The target is bacterial ribose-5-phosphate isomerase A.

Target sequence: MSPSPEKGAANDIDRHKREAAERAVESIQPGMVVGLGTGSTAAFVVHRLAALRGEGKLLDVKGVPTSRRTAVLAESLGIPLTTLEAHPVLDVCIDGADEVDPELRLIKGGGGALLREKIVAQASRRVIIVVDEGKLSPRLGTRWAVPVEVLPFGWRSQALYLEGLGARVTQRLGPEGSPFVTDQGHFILDCAWGALEHPEALAARLQARAGIVEHGLFLGLTSELIVAGSRGVEVRRPG

Starting minibinder: MSDKYEEIERRLRERFEEHKGRSDAEILVILYDEVADEARRKYGPEFTDEIYRHIIRFIRKLIDEARRRR

Here is the predicted structure of the unmutated complex.
Amino acid sequence: MSPSPEKGAANDIDRHKREAAERAVESIQPGMVVGLGTGSTAAFVVHRLAALRGEGKLLDVKGVPTSRRTAVLAESLGIPLTTLEAHPVLDVCIDGADEVDPELRLIKGGGGALLREKIVAQASRRVIIVVDEGKLSPRLGTRWAVPVEVLPFGWRSQALYLEGLGARVTQRLGPEGSPFVTDQGHFILDCAWGALEHPEALAARLQARAGIVEHGLFLGLTSELIVAGSRGVEVRRPG
Amino acid sequence: MSDKYEEIERRLRERFEEHKGRSDAEILVILYDEVADEARRKYGPEFTDEIYRHIIRFIRKLIDEARRRR
Repeated sequence: MSPSPEKGAANDIDRHKREAAERAVESIQPGMVVGLGTGSTAAFVVHRLAALRGEGKLLDVKGVPTSRRTAVLAESLGIPLTTLEAHPVLDVCIDGADEVDPELRLIKGGGGALLREKIVAQASRRVIIVVDEGKLSPRLGTRWAVPVEVLPFGWRSQALYLEGLGARVTQRLGPEGSPFVTDQGHFILDCAWGALEHPEALAARLQARAGIVEHGLFLGLTSELIVAGSRGVEVRRPG
Repeated sequence: MSDKYEEIERRLRERFEEHKGRSDAEILVILYDEVADEARRKYGPEFTDEIYRHIIRFIRKLIDEARRRR
């Protein structure tokens, strides 16, 4: 089970999400093709872009969505959408994260969109990550299990493999016990290792296993991090 | 057909009341993110993009109704 913010601070957290998102949108220039992330902070990006369009600005910007959920939101707000087939290199991708460490490595996938999120991030010249300060962590895995996207075929074998690597493995389920299914028709195994000492080594092991499609460790992808919190908005770059 | 939509609409009305006083933009984003996530998890294999569209349409309906009641 992934941690969530306390409800008593929910209004401040929503405001921080919006503040980080709006700062990120300032990086969008006319003519860009922009990767549109998934999740609550990324939704504020989509809405801010739509608001600027309503003012007659950025009318020539196109989006590539990271999920069906984002695609529907963007379409409903009148943002023109395109595809990675038409634009295999994006100017910028703006997305959230579930956990961010001091080296700007991420855990993503709490919303179930990690595969398309990673593909879009990899296709982008810049990857801007937007978070409220509650997502900052001293070491990945401290706050959030690593989601692992697996094919349904043989998924229990993958669960045993992941347990053999030391994780407590939980299949992501809906409230009535049916499996969560990603936009690609895959399952998610939420893998709790606790604080990760060597996330790159773990990622390599995950990539080598047939049946694991992708995972929530986003390493070496972040161009800049925008963090909003009680002291305002801060921009960080990898060192 | 109507049972899941009725449940979604009931949930949206509840969340709308909790967010009165926010801008229309904030209401749309917050309610969509929360309720779309809940619906996706609950209806899993039976989930379709039309559910996402329904959520957005209903939020807009709630916003419009609130504006007319002022």

All structures and outcomes here are computed predictions, untested by experiment.

## Design 1

With Val29→Met/Tyr52→Asp, the binder's predicted hold on the target was far weaker than that of the template, the best design so far. Val29, in binder helix 2, had nestled against the target's Ala43, Phe44 and His47, while Tyr52, in helix 3, lay against target Arg68, Arg69 and Val72. The variant had no reliable pose. Methionine may have crowded its site, and aspartate offers little packing surface.

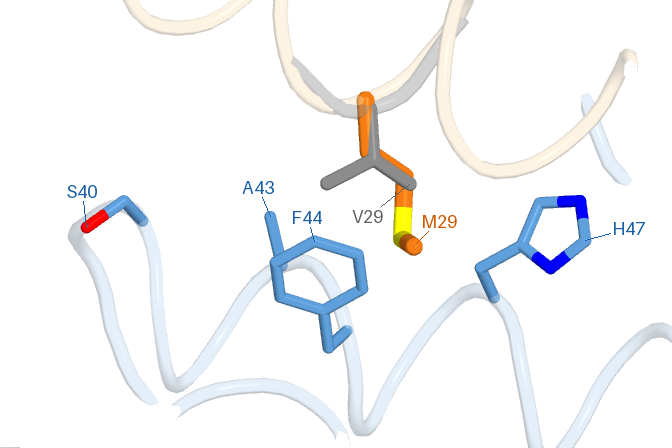
Val29→Met, overlaid on the earlier pose, near target Ser40, Ala43, Phe44 and His47, with the old side chain gray, the new one orange and target residues blue. Throughout, dashed lines are the polar contacts of just the one model drawn; only those that persist from model to model count as bonds in the text.

## Design 2

The computed verdict on Glu26→Asp/Asp49→Pro was severely detrimental. Binder Glu26 and Asp49 had formed salt bridges with target Arg18 and Arg68, respectively. No convincing complex emerged, perhaps because aspartate has a shorter reach and proline can disrupt helix 3.

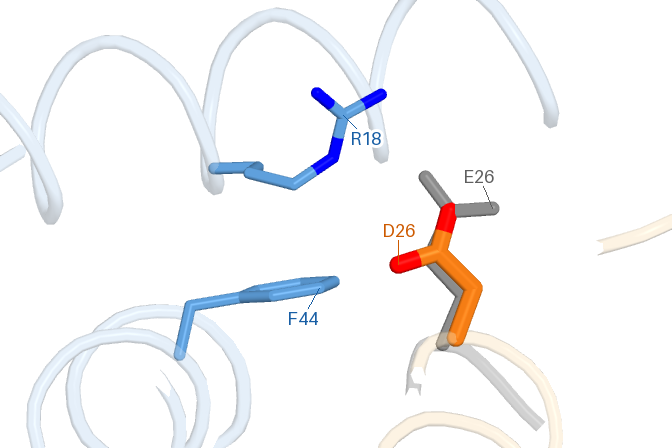
Glu26→Asp beside target Arg18 and Phe44.

## Design 3

With Ala25→Leu/Tyr52→Glu, the binder was predicted to bind much worse. Its small Ala25 had rested against target His47, where leucine may not fit. Glutamate at 52 might seem suited to the target's arginines, but it sacrificed the ring, and the pose was again uncertain.

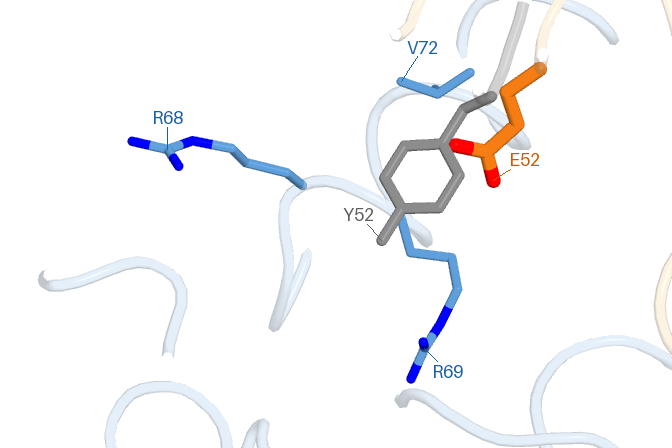
Tyr52→Glu beside target Arg68, Arg69 and Val72.

## Design 4

The Thr48→Gln/Tyr52→Gln variant was modelled as binding far less strongly than the template, with no dependable pose. Thr48, in a binder loop, had only grazed target Arg68, so losing the well-packed tyrosine was the likelier cause.

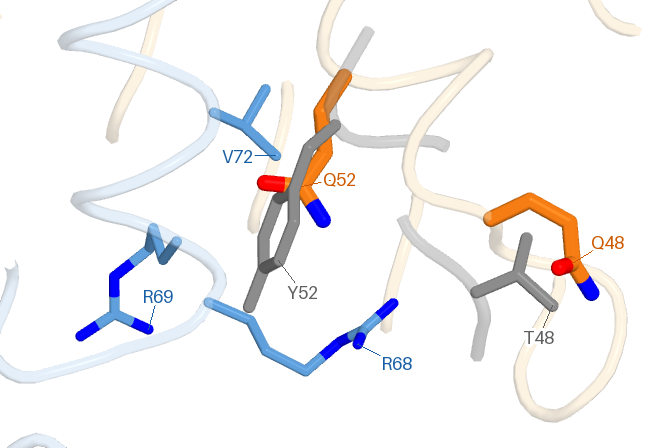
Tyr52→Gln and Thr48→Gln near target Arg68, Arg69 and Val72.

## Design 5

For Asp33→Glu/Ala36→Ser, both in helix 2, the predicted binding outlook was positive. Binder Asp33 had hydrogen-bonded to the backbone of target Ser40. Glutamate gave that up but kept the salt bridge to target Arg69 and packed against Gly39, Ser40, Ala43 and Arg69. Binder Ser36 only brushed Arg69, where alanine had packed. Glutamate's extra reach may explain the gain, though neither mutation was tested alone. This became the template.

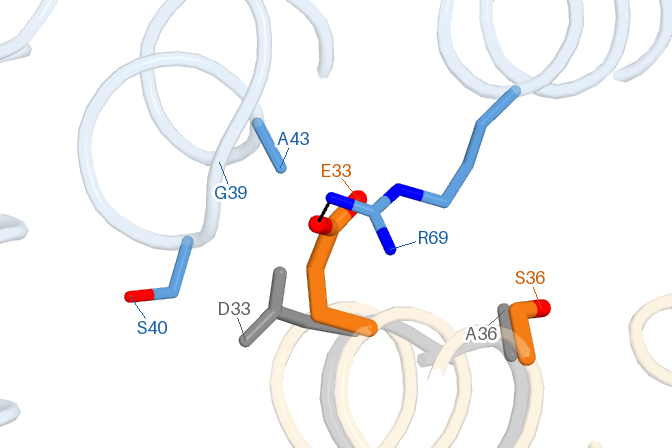
Asp33→Glu and Ala36→Ser beside target Gly39, Ser40, Ala43 and Arg69.

## Design 6

I'd call Arg22→His/Tyr32→His a heavy loser for predicted binding. The binder's loop residue Arg22 had made a hydrogen bond to target Asn11 and a salt bridge to Asp14; histidine scarcely reached Asn11. Binder Tyr32 had packed on target Arg69 and Leu73 and hydrogen-bonded to the Arg69 backbone, whereas histidine kept only Leu73. Both replacements seemed too short.

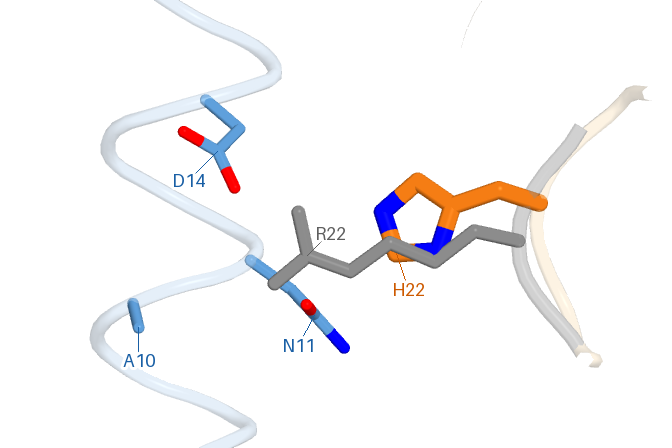
Arg22→His beside target Ala10, Asn11 and Asp14.

## Design 7

Ala39→Ser/Ile56→Val left the modelled grip far weaker. Binder position 39 had no lasting target contact either way. In helix 3, Ile56 had covered target Val72, Leu73 and Ser76, but valine reached only Ser76. Binder Arg53 moved against Val72, apparently without making up for the lost hydrophobic packing.

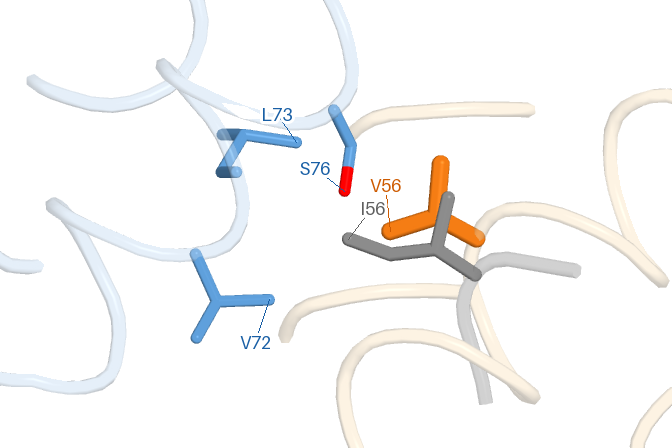
Ile56→Val beside target Val72, Leu73 and Ser76.

## Design 8

Arg40→Tyr/Asp49→Tyr was judged inconsequential for predicted binding, and the template stayed. Binder Arg40 had formed a salt bridge with target Asp183 while sitting near the like-charged Arg68. Tyrosine lost both interactions, kept a hydrogen bond to the target's Val181 backbone, added one to Thr182's and packed on Phe180 and Val181. Binder Tyr49 kept target Val72 but lost the Arg68 salt bridge. Gains and losses may have cancelled.

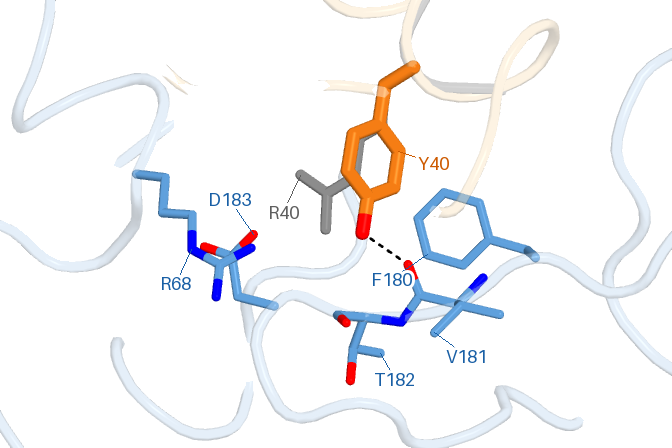
Arg40→Tyr beside target Arg68, Phe180, Val181, Thr182 and Asp183.

## Design 9

With Arg22→Ile/Glu33→Leu in place, the binder was expected to bind much worse. Its Ile22 hardly met target Asn11 and lost Asp14. Its Leu33 still packed on target Ser40 and Arg69 but could not form a salt bridge. Greasy side chains seemed a poor match for these polar partners.

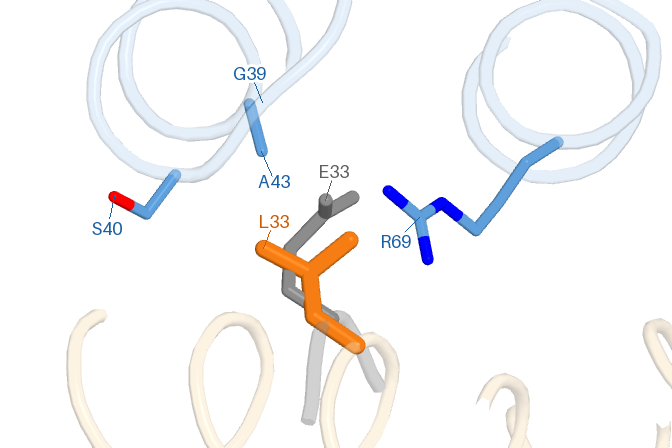
Glu33→Leu beside target Gly39, Ser40, Ala43 and Arg69.

## Design 10

Ala25→Glu/Lys42→Gln bound far less strongly than the template in the prediction. Binder positions 25 and 42 still packed on target His47 and Pro175, respectively, although neighboring Glu26 lost its packing on target Arg18. The contacts did not explain so large a drop.

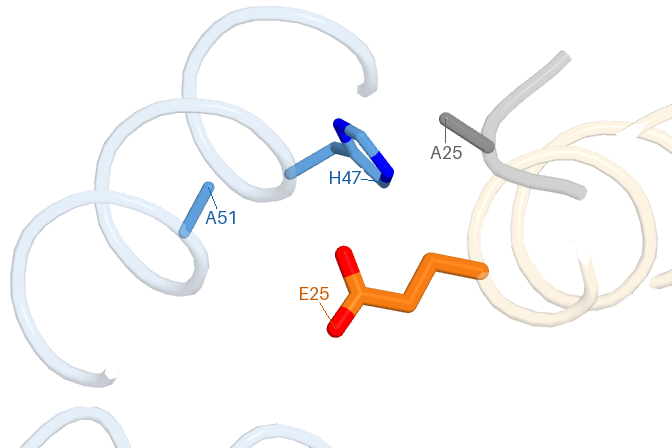
Ala25→Glu beside target His47 and Ala51.

## Design 11

The computed binding outlook for Tyr32→Trp/Asp49→Trp was negative. The bigger rings touched more of the target, with binder Trp32 adding Val72 and Trp49 adding Ala71. However, position 32 lost its hydrogen bond to the target's Arg69 backbone, and 49 lost its salt bridge to Arg68. Extra bulk and new bonds to Arg69 from binder Glu33 and Ser36 apparently did not compensate.

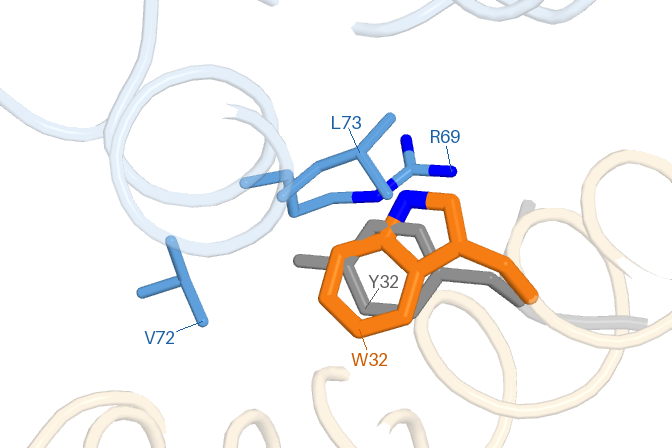
Tyr32→Trp beside target Arg69, Val72 and Leu73.

## Design 12

On predicted binding, Glu26→Asp/Arg40→Lys lost badly. Both mutations preserved charge, yet the binder found no trustworthy pose. Its Glu26 had spanned target Arg18 and Phe44, and its Arg40 had bonded to target Val181 and Asp183. Aspartate is shorter and lysine lacks arginine's branched hydrogen-bonding tip, so geometry probably mattered.

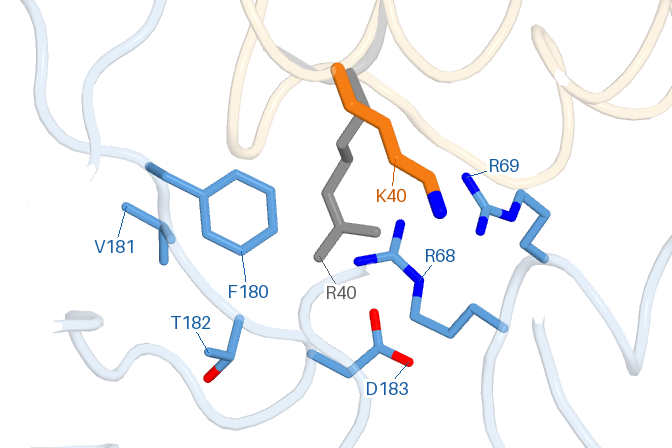
Arg40→Lys, overlaid on the earlier pose, near target Arg68, Arg69 and Phe180 through Asp183.

## Design 13

In the Tyr52→Asp/Ile56→Lys variant, the predicted hold was far weaker and the pose unresolved. Both helix 3 residues had packed on target Val72, and putting charges against that nonpolar surface was probably costly.

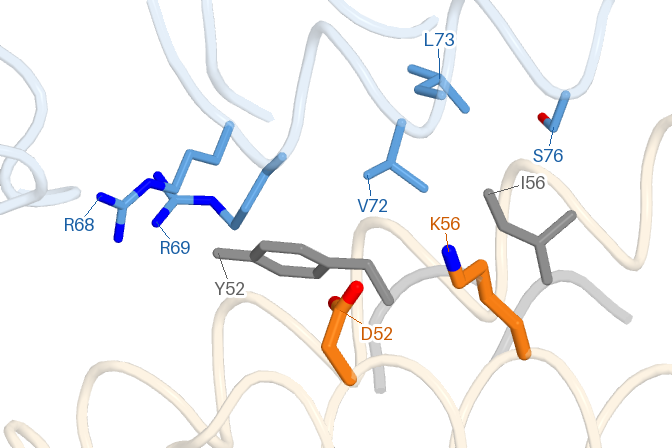
Ile56→Lys and Tyr52→Asp near target Arg68, Arg69, Val72, Leu73 and Ser76.

## Design 14

The modelled effect of Ala25→Asp/Asp37→Asn was strongly detrimental. Binder Asp25 gained a hydrogen bond to target His47, but Asn37 traded a salt bridge with target Arg69 for a neutral hydrogen bond. Binder Asp49 also lost its bridge to target Arg68. Weaker charge pairing may have outweighed the new bond.

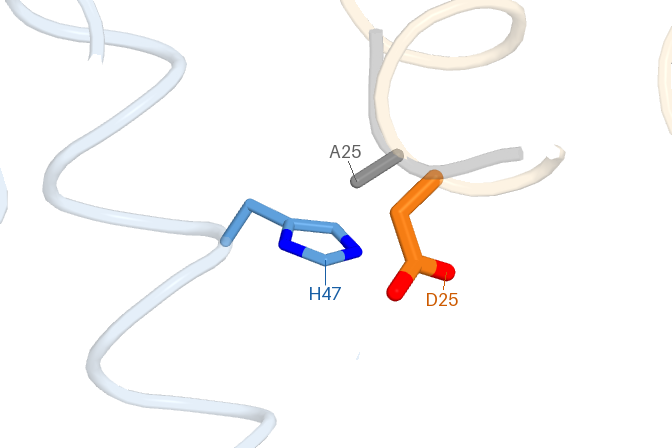
Ala25→Asp beside target His47.

## Design 15

With Glu18→Asp/Arg22→Tyr, the binder was predicted to bind better. In helix 1, Glu18 had merely skimmed target Lys7, and aspartate made no steady contact. Binder Tyr22 gave up the salt bridge to target Asp14 but kept the hydrogen bond to Asn11 and the packing on both. A long, hydroxyl-tipped ring could apparently do what histidine and isoleucine had not, though the contacts left the gain itself unexplained. Both mutations entered the template.

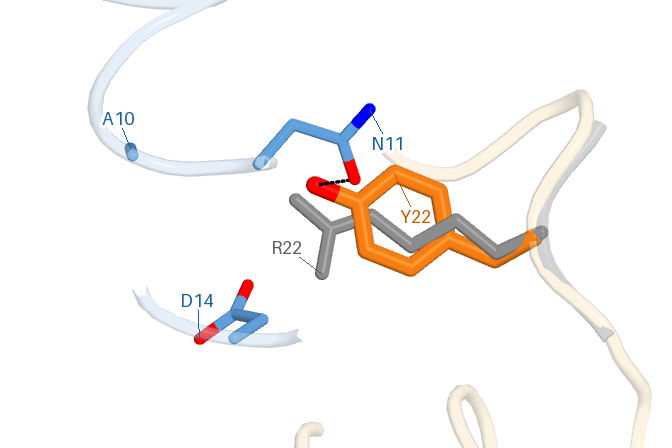
Arg22→Tyr beside target Ala10, Asn11 and Asp14.

## Design 16

The Tyr32→Phe/Arg41→Ser variant was expected to bind less strongly than the new template. Binder Phe32 still packed on target Arg69 and Leu73 but lacked the hydroxyl for the backbone hydrogen bond. Binder Arg41 had lain against target Phe180, near the like-charged Arg172; serine left both and touched Pro175. Any relief from repulsion seemed too small to cover the losses.

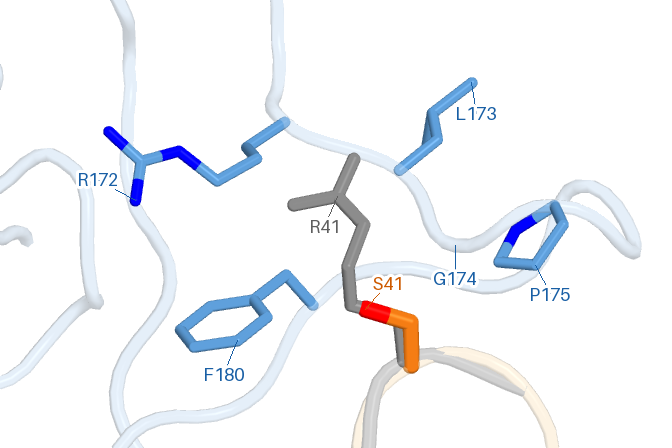
Arg41→Ser near target Arg172, Leu173, Gly174, Pro175 and Phe180.

## Design 17

For Arg41→Ser/Tyr52→Ala, the predicted outlook was sharply negative. Binder Ser41 only skimmed the target loop around Pro175, and Ala52 kept target Val72 but lost Arg68 and Arg69. The drop was steeper than in the previous design, which shared Ser41, suggesting again that Tyr52 mattered.

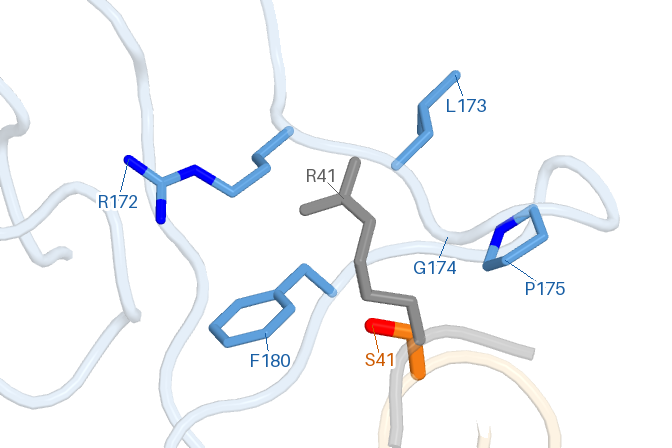
Arg41→Ser near target Arg172 through Pro175 and Phe180.

## Design 18

I'd count Tyr32→Phe/Ile56→Val as a loss for predicted binding. Binder Phe32 again lacked the hydrogen bond to target Arg69, and Val56 again fell short of target Val72 and Leu73. Even these small trims seemed to remove useful atoms.

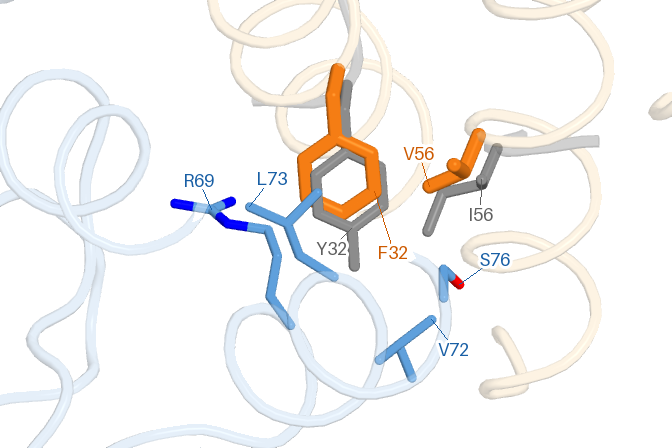
Tyr32→Phe and Ile56→Val beside target Arg69, Val72, Leu73 and Ser76.

## What the target wants

The best design was Design 15, carrying Glu18→Asp/Arg22→Tyr/Asp33→Glu/Ala36→Ser. It had a confidently modelled interface and better predicted binding than the start.

Final sequence: MSDKYEEIERRLRERFEDHKGYSDAEILVILYEEVSDEARRKYGPEFTDEIYRHIIRFIRKLIDEARRRR

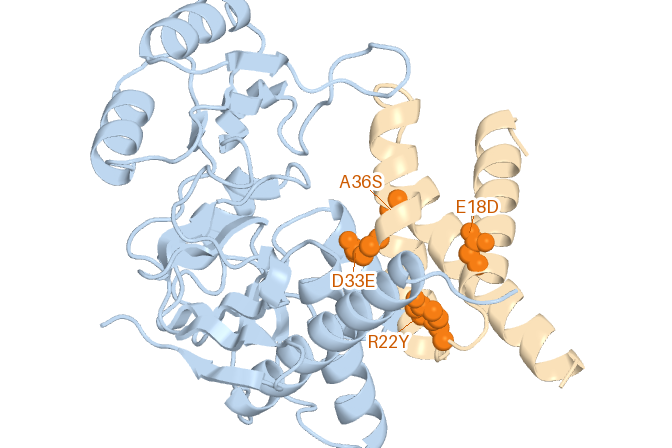
The whole final complex, with the target pale blue, the binder pale orange and side chains that differ from the start as orange spheres.

Because mutations came in pairs, each position's preference is an inference. The predictions favored acidic binder residues facing the target's arginines: glutamate at 26 for Arg18, and Glu33 and Asp37 for Arg69. Around target Val72 and Leu73, they favored Tyr32 with its hydroxyl, Tyr52 with its ring and a full-length Ile56. Compact Ala25 and Val29 suited the surface by target His47, while Tyr22 reached target Asn11 and Asp14, and Arg41 lay on target Phe180. Binder Arg40 and Asp49 had some latitude, tolerating tyrosines together.

The predictions argued against shortening side chains that only just reach, neutralizing the acids beside target Arg69, putting charges on the hydrophobic patch, placing proline in a helix and adding bulk at the expense of polar bonds.